# Fitting a minibinder to an EthD domain-containing protein

A proline set within a helix marks this site on a bacterial EthD domain-containing protein. Its ring lies in a nonpolar patch bordered by charged side chains, facing the strands of an 81-residue minibinder.

Target sequence: MQTEQTLIKLICHFKRKPGLTLEQFRDYYENHHVKLVLELLPHPIDYRRNYRIDDAKFDPFDQHADGEPDYDVITESWYRREDLEEMAVIAARPEIAGPIVADEEEFMDRSATQLMLFEEYGTKGGVGGFRRLPEDALATR

Starting binder: SLDFDALADDIAAAIREDFPEIDAEPDSLVVLIDEVVVPSSGNGPPVRGFVVEADGTEFFVHVKKDDDGDPYVHRVIKLPK

Backbone model:
């Protein structure tokens, strides 16, 4: 039995500031805000931004979704738990939090922001750090 | 560097406008950090400001420069705690 260190995934949902196009929002995030965040905070193991595509209404299963989408980007970052705790302490410092929030106000609707922590599962991996063996798993040739 | 004395009236007014529960007066503001500069990378300007306290609450004051190069209060950000 081996135990792999489980990474914690931070997922954030952000919506663009009213008046911005998706292209303007993406360009500001990639060219300015990402760099500011990486200058001020400890780096995650990986940091990904997933921008909503708005080229056409995509409803191939006729699900009748109405209204504006709730977010324009989903970000993903991975941390060891102890590094996430350290990041949270640093992020609370006024000289760190201030500039980050100030920059978010330039291009985000901060009232629509959501941050959540996840344990990530893949189809090729175990489930929840626990794996139940089938009853006949030890009967092999 | 930023000139807090020149901006104190504008800071207090911005706090009162956005956070009316805070009784901010220019002469009651406390400067906690008098210069915060995060250098710009890419094409954007640096983020500049300072941290003040008003009525027990901390704020980041986001400062920009106008067309004449004079600093002005762009936004006040209420900080947690």

That proline is target P99. Residues below belong to the binder unless marked as the target's, and each mutant is built on and compared with the best design so far, the incumbent. All structures and binding outcomes are computed predictions, not measurements.

## P39→K/P71→D/R75→K

R75 rests against target E105, near the like charge of target K17, while neither proline makes steady contact. Is this mutant a stronger or weaker binder?

Result: Far weaker, by prediction. No reliable bound structure emerges, and the three effects cannot be separated.

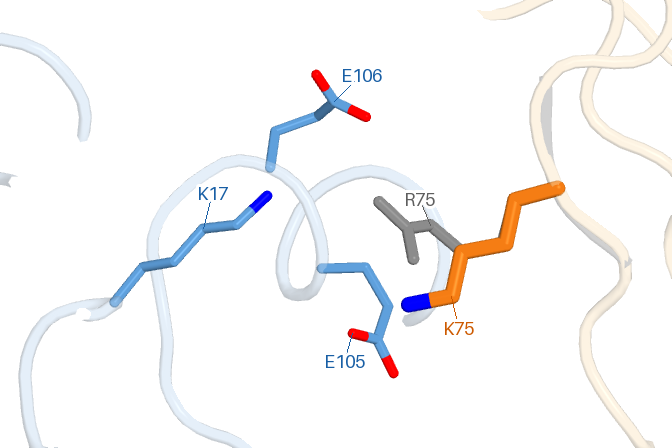
R75→K overlaid on the earlier pose, with the old side chain gray, the new one orange, and target K17, E105 and E106 blue. The close-ups each come from a single predicted structure, whose polar contacts are dashed; only those that persist from model to model count as bonds in the text.

## P39→K/R75→K

The same two lysines go in, with P71 left alone. Keep, cut, or indifferent?

Result: Cut; predicted binding worsens sharply. Docking is again uncertain, so the loss does not require P71→D. The original contacts offer no clear explanation.

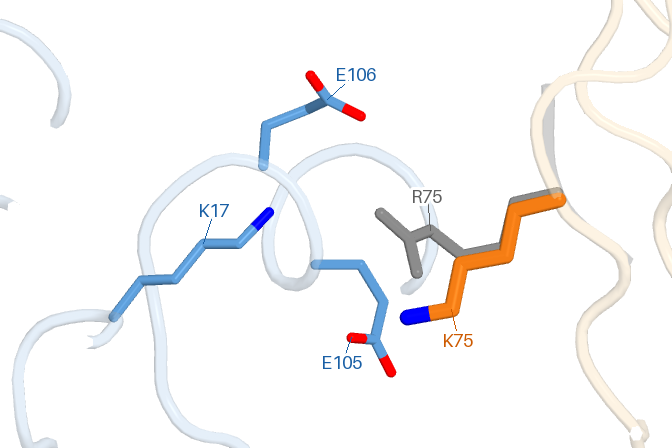
R75→K on the earlier pose, beside target K17, E105 and E106.

## P45→F/I77→K/L79→F

P45 has a backbone hydrogen bond with target H32, I77 touches target V101 and A102, and L79 meets target P94 and A97. True or false: this mutant binds less well?

Result: True, far less well in the model, which cannot place it confidently. Putting lysine's charge against nonpolar side chains is one plausible cause.

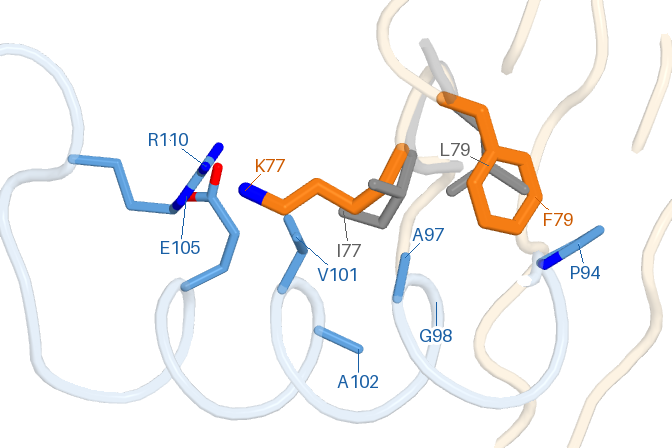
I77→K and L79→F on the earlier pose, near target P94, A97, V101 and A102.

## V47→D/V51→Y/E58→Y

V47 sits against target L36 and P99. V51 contacts target P94, which E58 only grazes. Claim: mutant and incumbent bind about equally. True or false?

Result: False; predicted binding is worse. Y51 still meets target P94, but D47 and Y58 hold no steady contact, and neighboring contacts shift. Aspartate probably suits valine's greasy spot poorly, since burying a charge is costly.

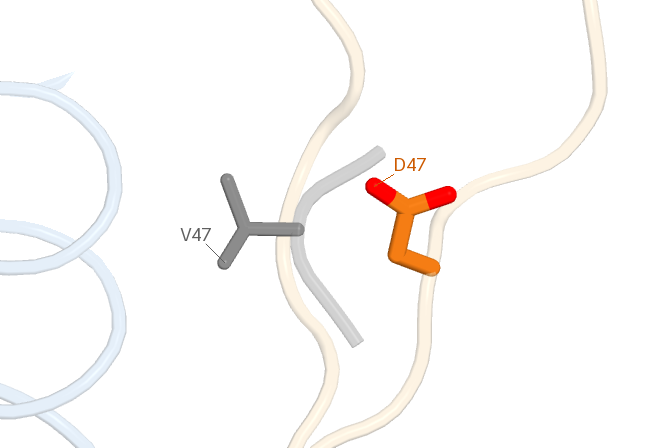
V47→D with the old binder overlaid on the new pose and no target residue close enough to draw.

## E35→D/S41→D/H74→F

H74 hydrogen-bonds to target E106, S41 brushes target K35, and E35 has no steady partner. Would ordering this mutant give us a better binder?

Result: No, it is predicted to be much worse, with no dependable binding arrangement. Phenylalanine cannot supply histidine's hydrogen bond, which may contribute.

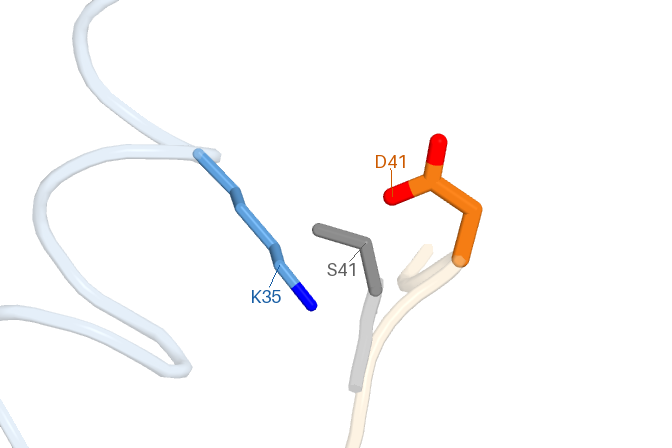
S41→D beside target K35.

## P45→T/V51→H

P45, in a loop, bonds with target H32, and V51, on strand 3, leans on target P94. Does replacing them affect binding?

Result: It seems to: computed binding weakens greatly, and the binder's placement becomes uncertain. A looser loop or a polar ring against the target's proline could be responsible.

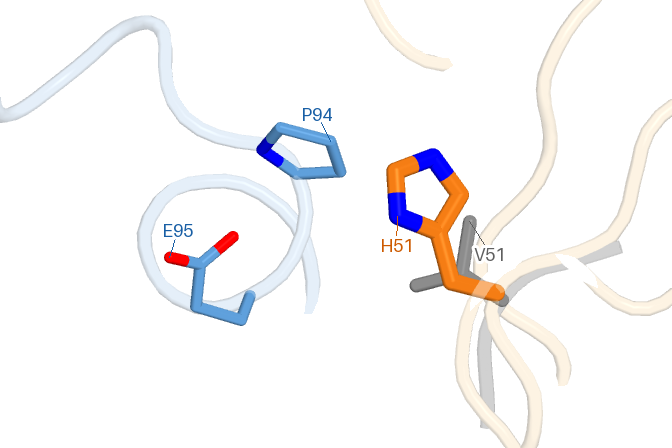
V51→H on the earlier pose, near target P94 and E95.

## P39→K/E58→T

P39 has no lasting contact, and E58, on strand 4, just reaches target P94. Stronger or weaker?

Result: Stronger in the prediction, so both substitutions enter the incumbent. K39 gains no partner, and T58 still only grazes target P94. Elsewhere, L79 picks up target G98 while P45 loses its hydrogen bond. Removing a charge beside a nonpolar patch may help, but the contacts do not settle the cause.

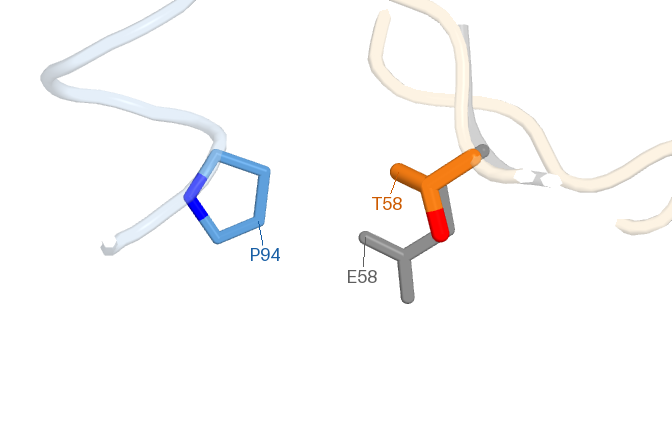
E58→T beside target P94.

## D9→P/R75→K

D9, in helix 1, makes no steady contact, while R75 lies against target E105 near target K17. Keep, cut, or indifferent?

Result: Indifferent; predicted binding is flat, and the incumbent stays. K75 forms a salt bridge with target E105, with no net benefit to the mutant. K39 and K75 fared badly together earlier, so their effect apparently depends on the surrounding sequence.

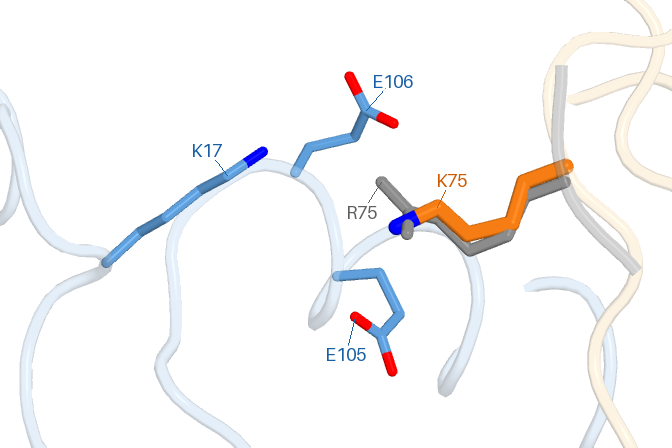
R75→K with target K17, E105 and E106.

## D9→P/F50→R/P71→D

These positions, in helix 1 and strands 3 and 5, all lack steady target contacts. True or false: the mutant binds less well than the incumbent?

Result: False; it is predicted to bind better, and all three substitutions carry forward. None engages the target, although S40 gains target E39 and V36 loses target P99. An indirect adjustment of the fold is possible, but no single substitution can take the credit.

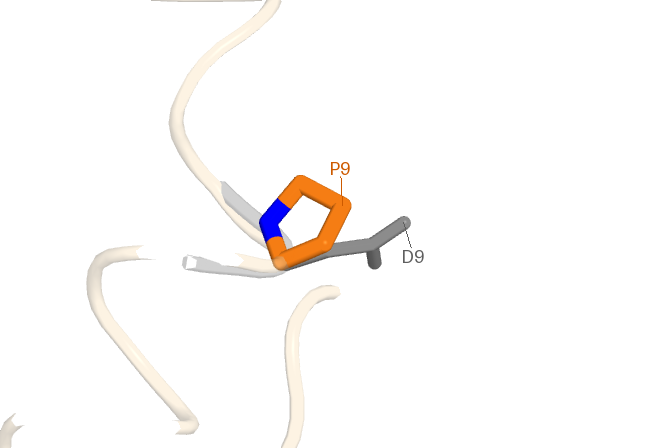
D9→P, with no target residue close enough to draw.

## S40→W/V47→F/T58→I

S40 touches target K35 and E39, V47 covers target L36 and P99, and T58 skims target P94. Claim: binding stays about equal. True or false?

Result: False; modelled binding is far worse. W40 moves to target H32 and L36, F47 meets target P99, A102 and D103, and I58 has no steady partner. The incumbent's backbone hydrogen bonds from N43 to target N31 and H32 disappear, suggesting that the added bulk displaces the loop.

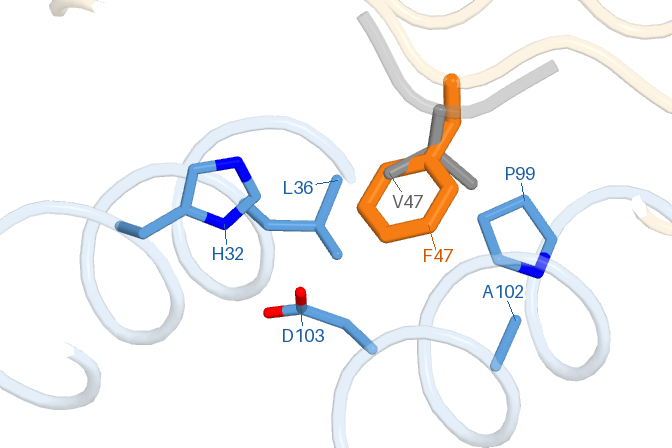
V47→F among target H32, L36, P99, A102 and D103.

## V38→E/S41→D/R75→G

V38 nestles among target L36, L40 and P99, and S41 brushes target K35. R75 contacts target E105 and, in this incumbent, forms a salt bridge with target E106. Would this mutant be a better binder to order?

Result: No, the prediction is for a much worse one. E38 loses target L36 and sits near the negative target E39, D41 stays marginal, and G75 loses contact. Charge repulsion and lost packing probably both matter.

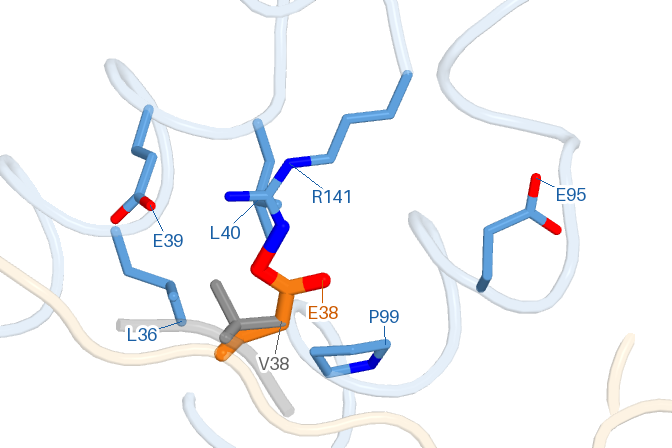
V38→E near target L36, E39, L40 and P99.

## S40→R/V51→Y/H62→F

S40 meets target K35 and E39, V51 meets target P94, and H62 lies against target A102 and E106. Do these substitutions affect binding?

Result: They seem to: predicted binding falls steeply, leaving no trustworthy complex to inspect. All three side chains grow, so crowding is one possibility.

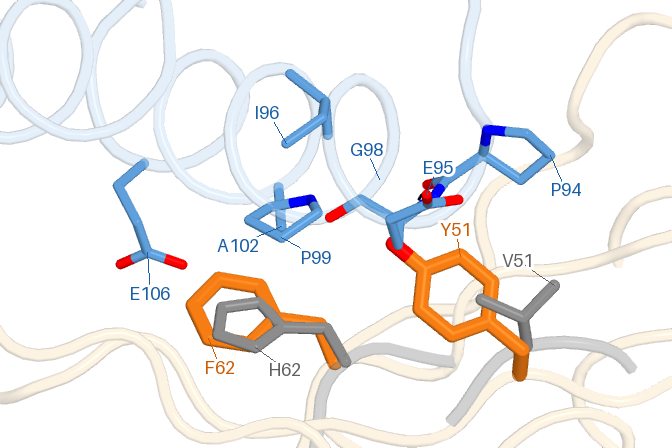
V51→Y and H62→F with target P94, P99, A102 and E106.

## E21→D/F60→W/R75→V

F60 covers target G98, P99 and A102, R75 engages target E105 and E106, and E21 has no steady contact. Stronger or weaker?

Result: Much weaker, as computed. W60 loses target A102, V75 only skims target A102 and E105, and D21 remains unengaged. V38 also slips off target P99. The larger ring may disturb the central fit, while valine cannot replace arginine's salt bridge.

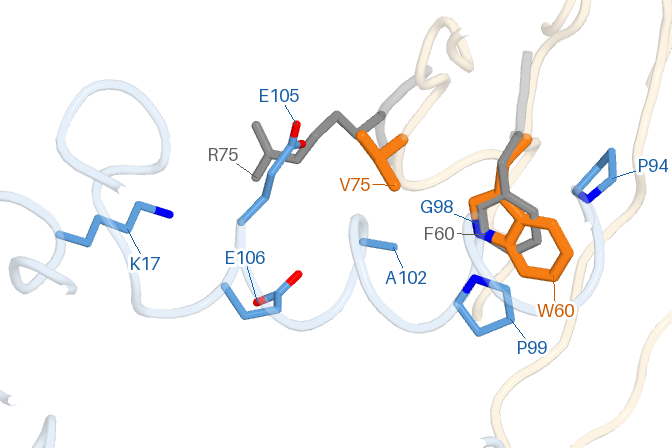
F60→W and R75→V near target G98, P99, A102, E105 and E106.

## V38→Y/K64→E

V38 fills the space by target L36, L40 and P99, and K64 pairs with the opposite charge of target E106. Keep, cut, or indifferent?

Result: Cut; expected binding drops heavily. Y38 and S41 gain hydrogen bonds to target E39, but Y38 loses target P99, and E64 puts a negative charge beside target E106. The new bonds apparently cannot offset repulsion and disturbed packing.

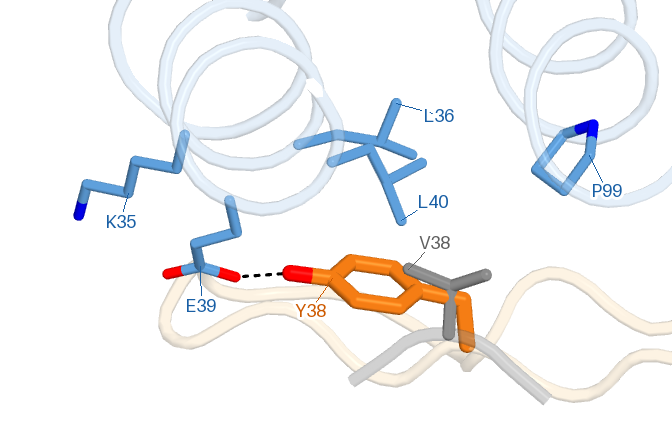
V38→Y among target K35, L36, E39, L40 and P99.

## S40→N/F60→Q

S40 rests on target K35 and E39, and F60 spans target G98, P99 and A102. True or false: this mutant no longer matches the incumbent?

Result: True; predicted binding is far poorer, with no well-defined docking. Glycine and alanine leave a shallow surface suited to a flat ring, which flexible, polar glutamine probably covers poorly. S40→N may also contribute.

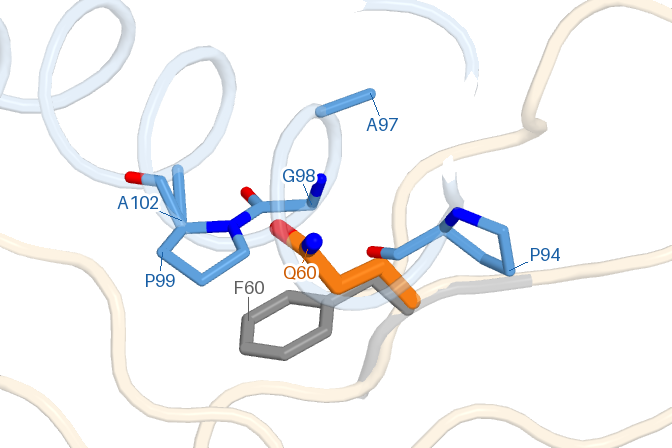
F60→Q on the earlier pose, facing target G98, P99 and A102.

## V47→I/K64→W

V47 contacts target L36 and P99, and K64 makes its salt bridge with target E106. Claim: mutant and incumbent bind about equally. True or false?

Result: True in the model, and the incumbent stays. I47 keeps both partners and adds target D103, W64 lies against target E106, and S41 gains hydrogen bonds to target E39. Isoleucine preserves valine's chemistry, and the new contacts may compensate for the lost bridge.

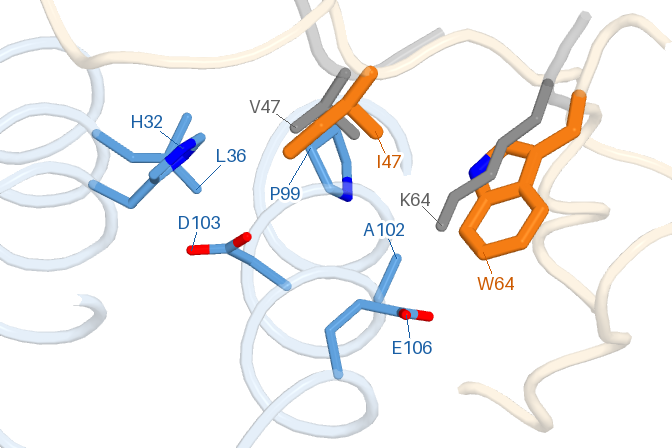
V47→I and K64→W with target L36, P99, D103 and E106.

## I77→A/L79→Q

I77 covers target V101 and A102, while L79 reaches target P94, A97 and G98. Would ordering this mutant give us a better binder?

Result: No, a worse one by prediction. A77 scarcely reaches target V101, and Q79 retains only target P94. Reduced nonpolar coverage of the helix is the likely cost.

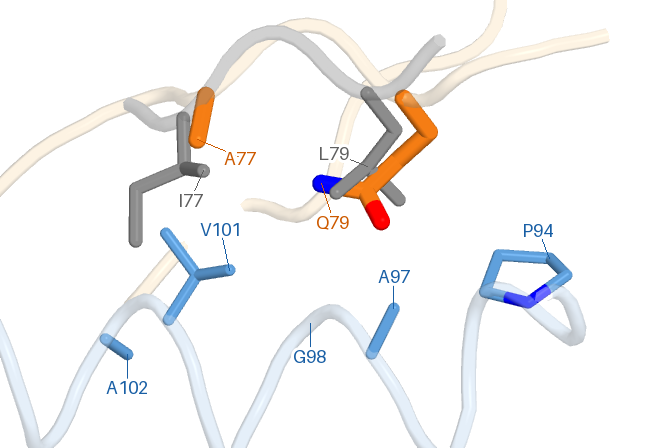
I77→A and L79→Q along target P94, A97, G98, V101 and A102.

## I33→N/S41→K/N43→Q

I33 touches target E95, S41 grazes target K35, and N43 makes backbone hydrogen bonds with target N31 and H32. Does this combination affect binding?

Result: It seems to: modelled binding weakens drastically, and no convincing complex emerges. Lost packing, repulsion between lysines or an altered loop could each play a part.

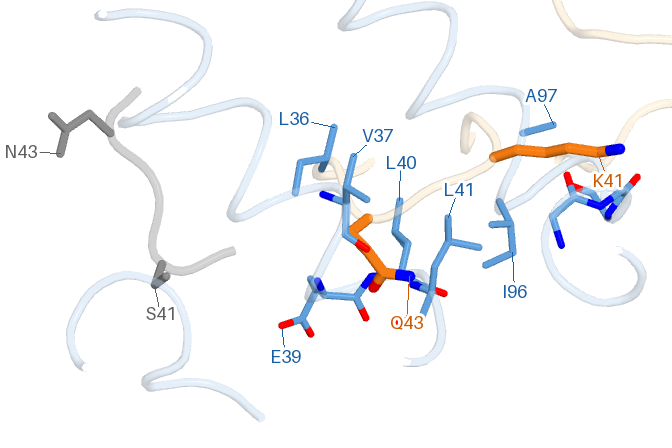
S41→K and N43→Q on the earlier pose, with target residues including L36, E39 and L40.

## S40→W/G42→Q

S40 sits against target K35 and E39, and G42 lightly contacts target N31, H32 and K35. Stronger or weaker?

Result: Far weaker, by prediction. W40 spreads across target N31, H32, K35 and L36, but Q42 has no steady partner and N43 loses its hydrogen bonds. Both mutants containing W40 lose those bonds, hinting that tryptophan distorts this loop, though neither tests it alone.

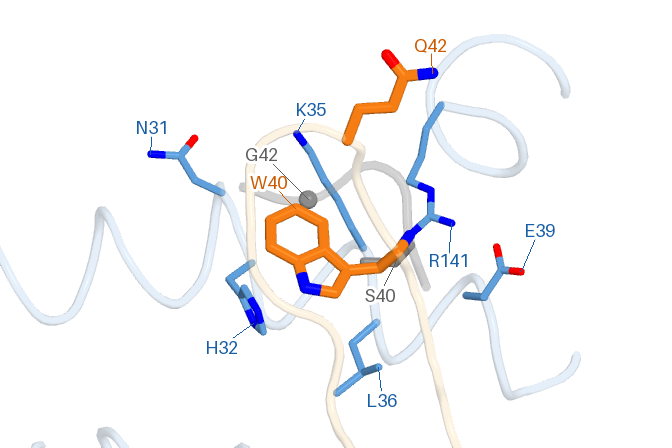
S40→W and G42→Q near target N31, H32, K35, L36 and E39.

## The final design and what the target wants

The best design carries D9→P/P39→K/F50→R/E58→T/P71→D and is predicted to bind far better than the start. None of these residues does more than graze the target, so direct contacts leave the gain largely unexplained.

Final binder: SLDFDALAPDIAAAIREDFPEIDAEPDSLVVLIDEVVVKSSGNGPPVRGRVVEADGTTFFVHVKKDDDGDDYVHRVIKLPK

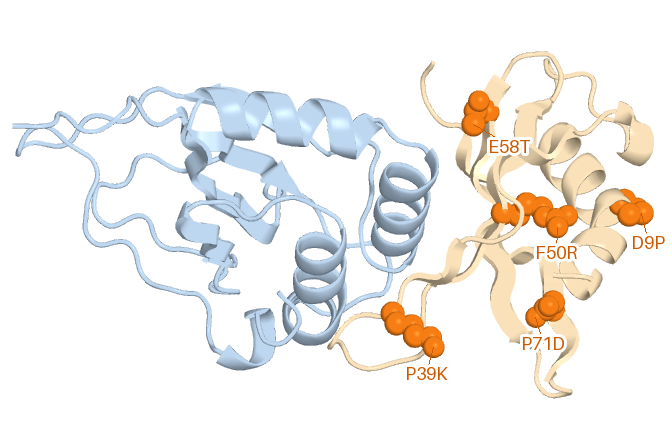
The final complex, with the target pale blue, the binder pale orange and side chains that differ from the start as orange spheres.

The predictions favor a closely fitted nonpolar center: V38 and valine or isoleucine at 47 against target L36 and P99, with F60 over target G98, P99 and A102. V51, I77 and L79 extend that cover along the helix, while I33 and V36 meet target E95.

At the rim, they favor H62, K64, H74 and R75 facing the acidic patch of target E105 and E106, although lysine at 75 and tryptophan at 64 each appear in a neutral mutant. They also favor small residues at 40 and 42, with N43 bonded to target N31 and H32.

Because substitutions always come in groups, these preferences are inferences. They argue against charges in the nonpolar center, acids beside target E39 or E106, trimmed packing at 77 and 79, and bulk in the loop. The predicted gains come from leaving the main contact residues intact and varying the positions around them.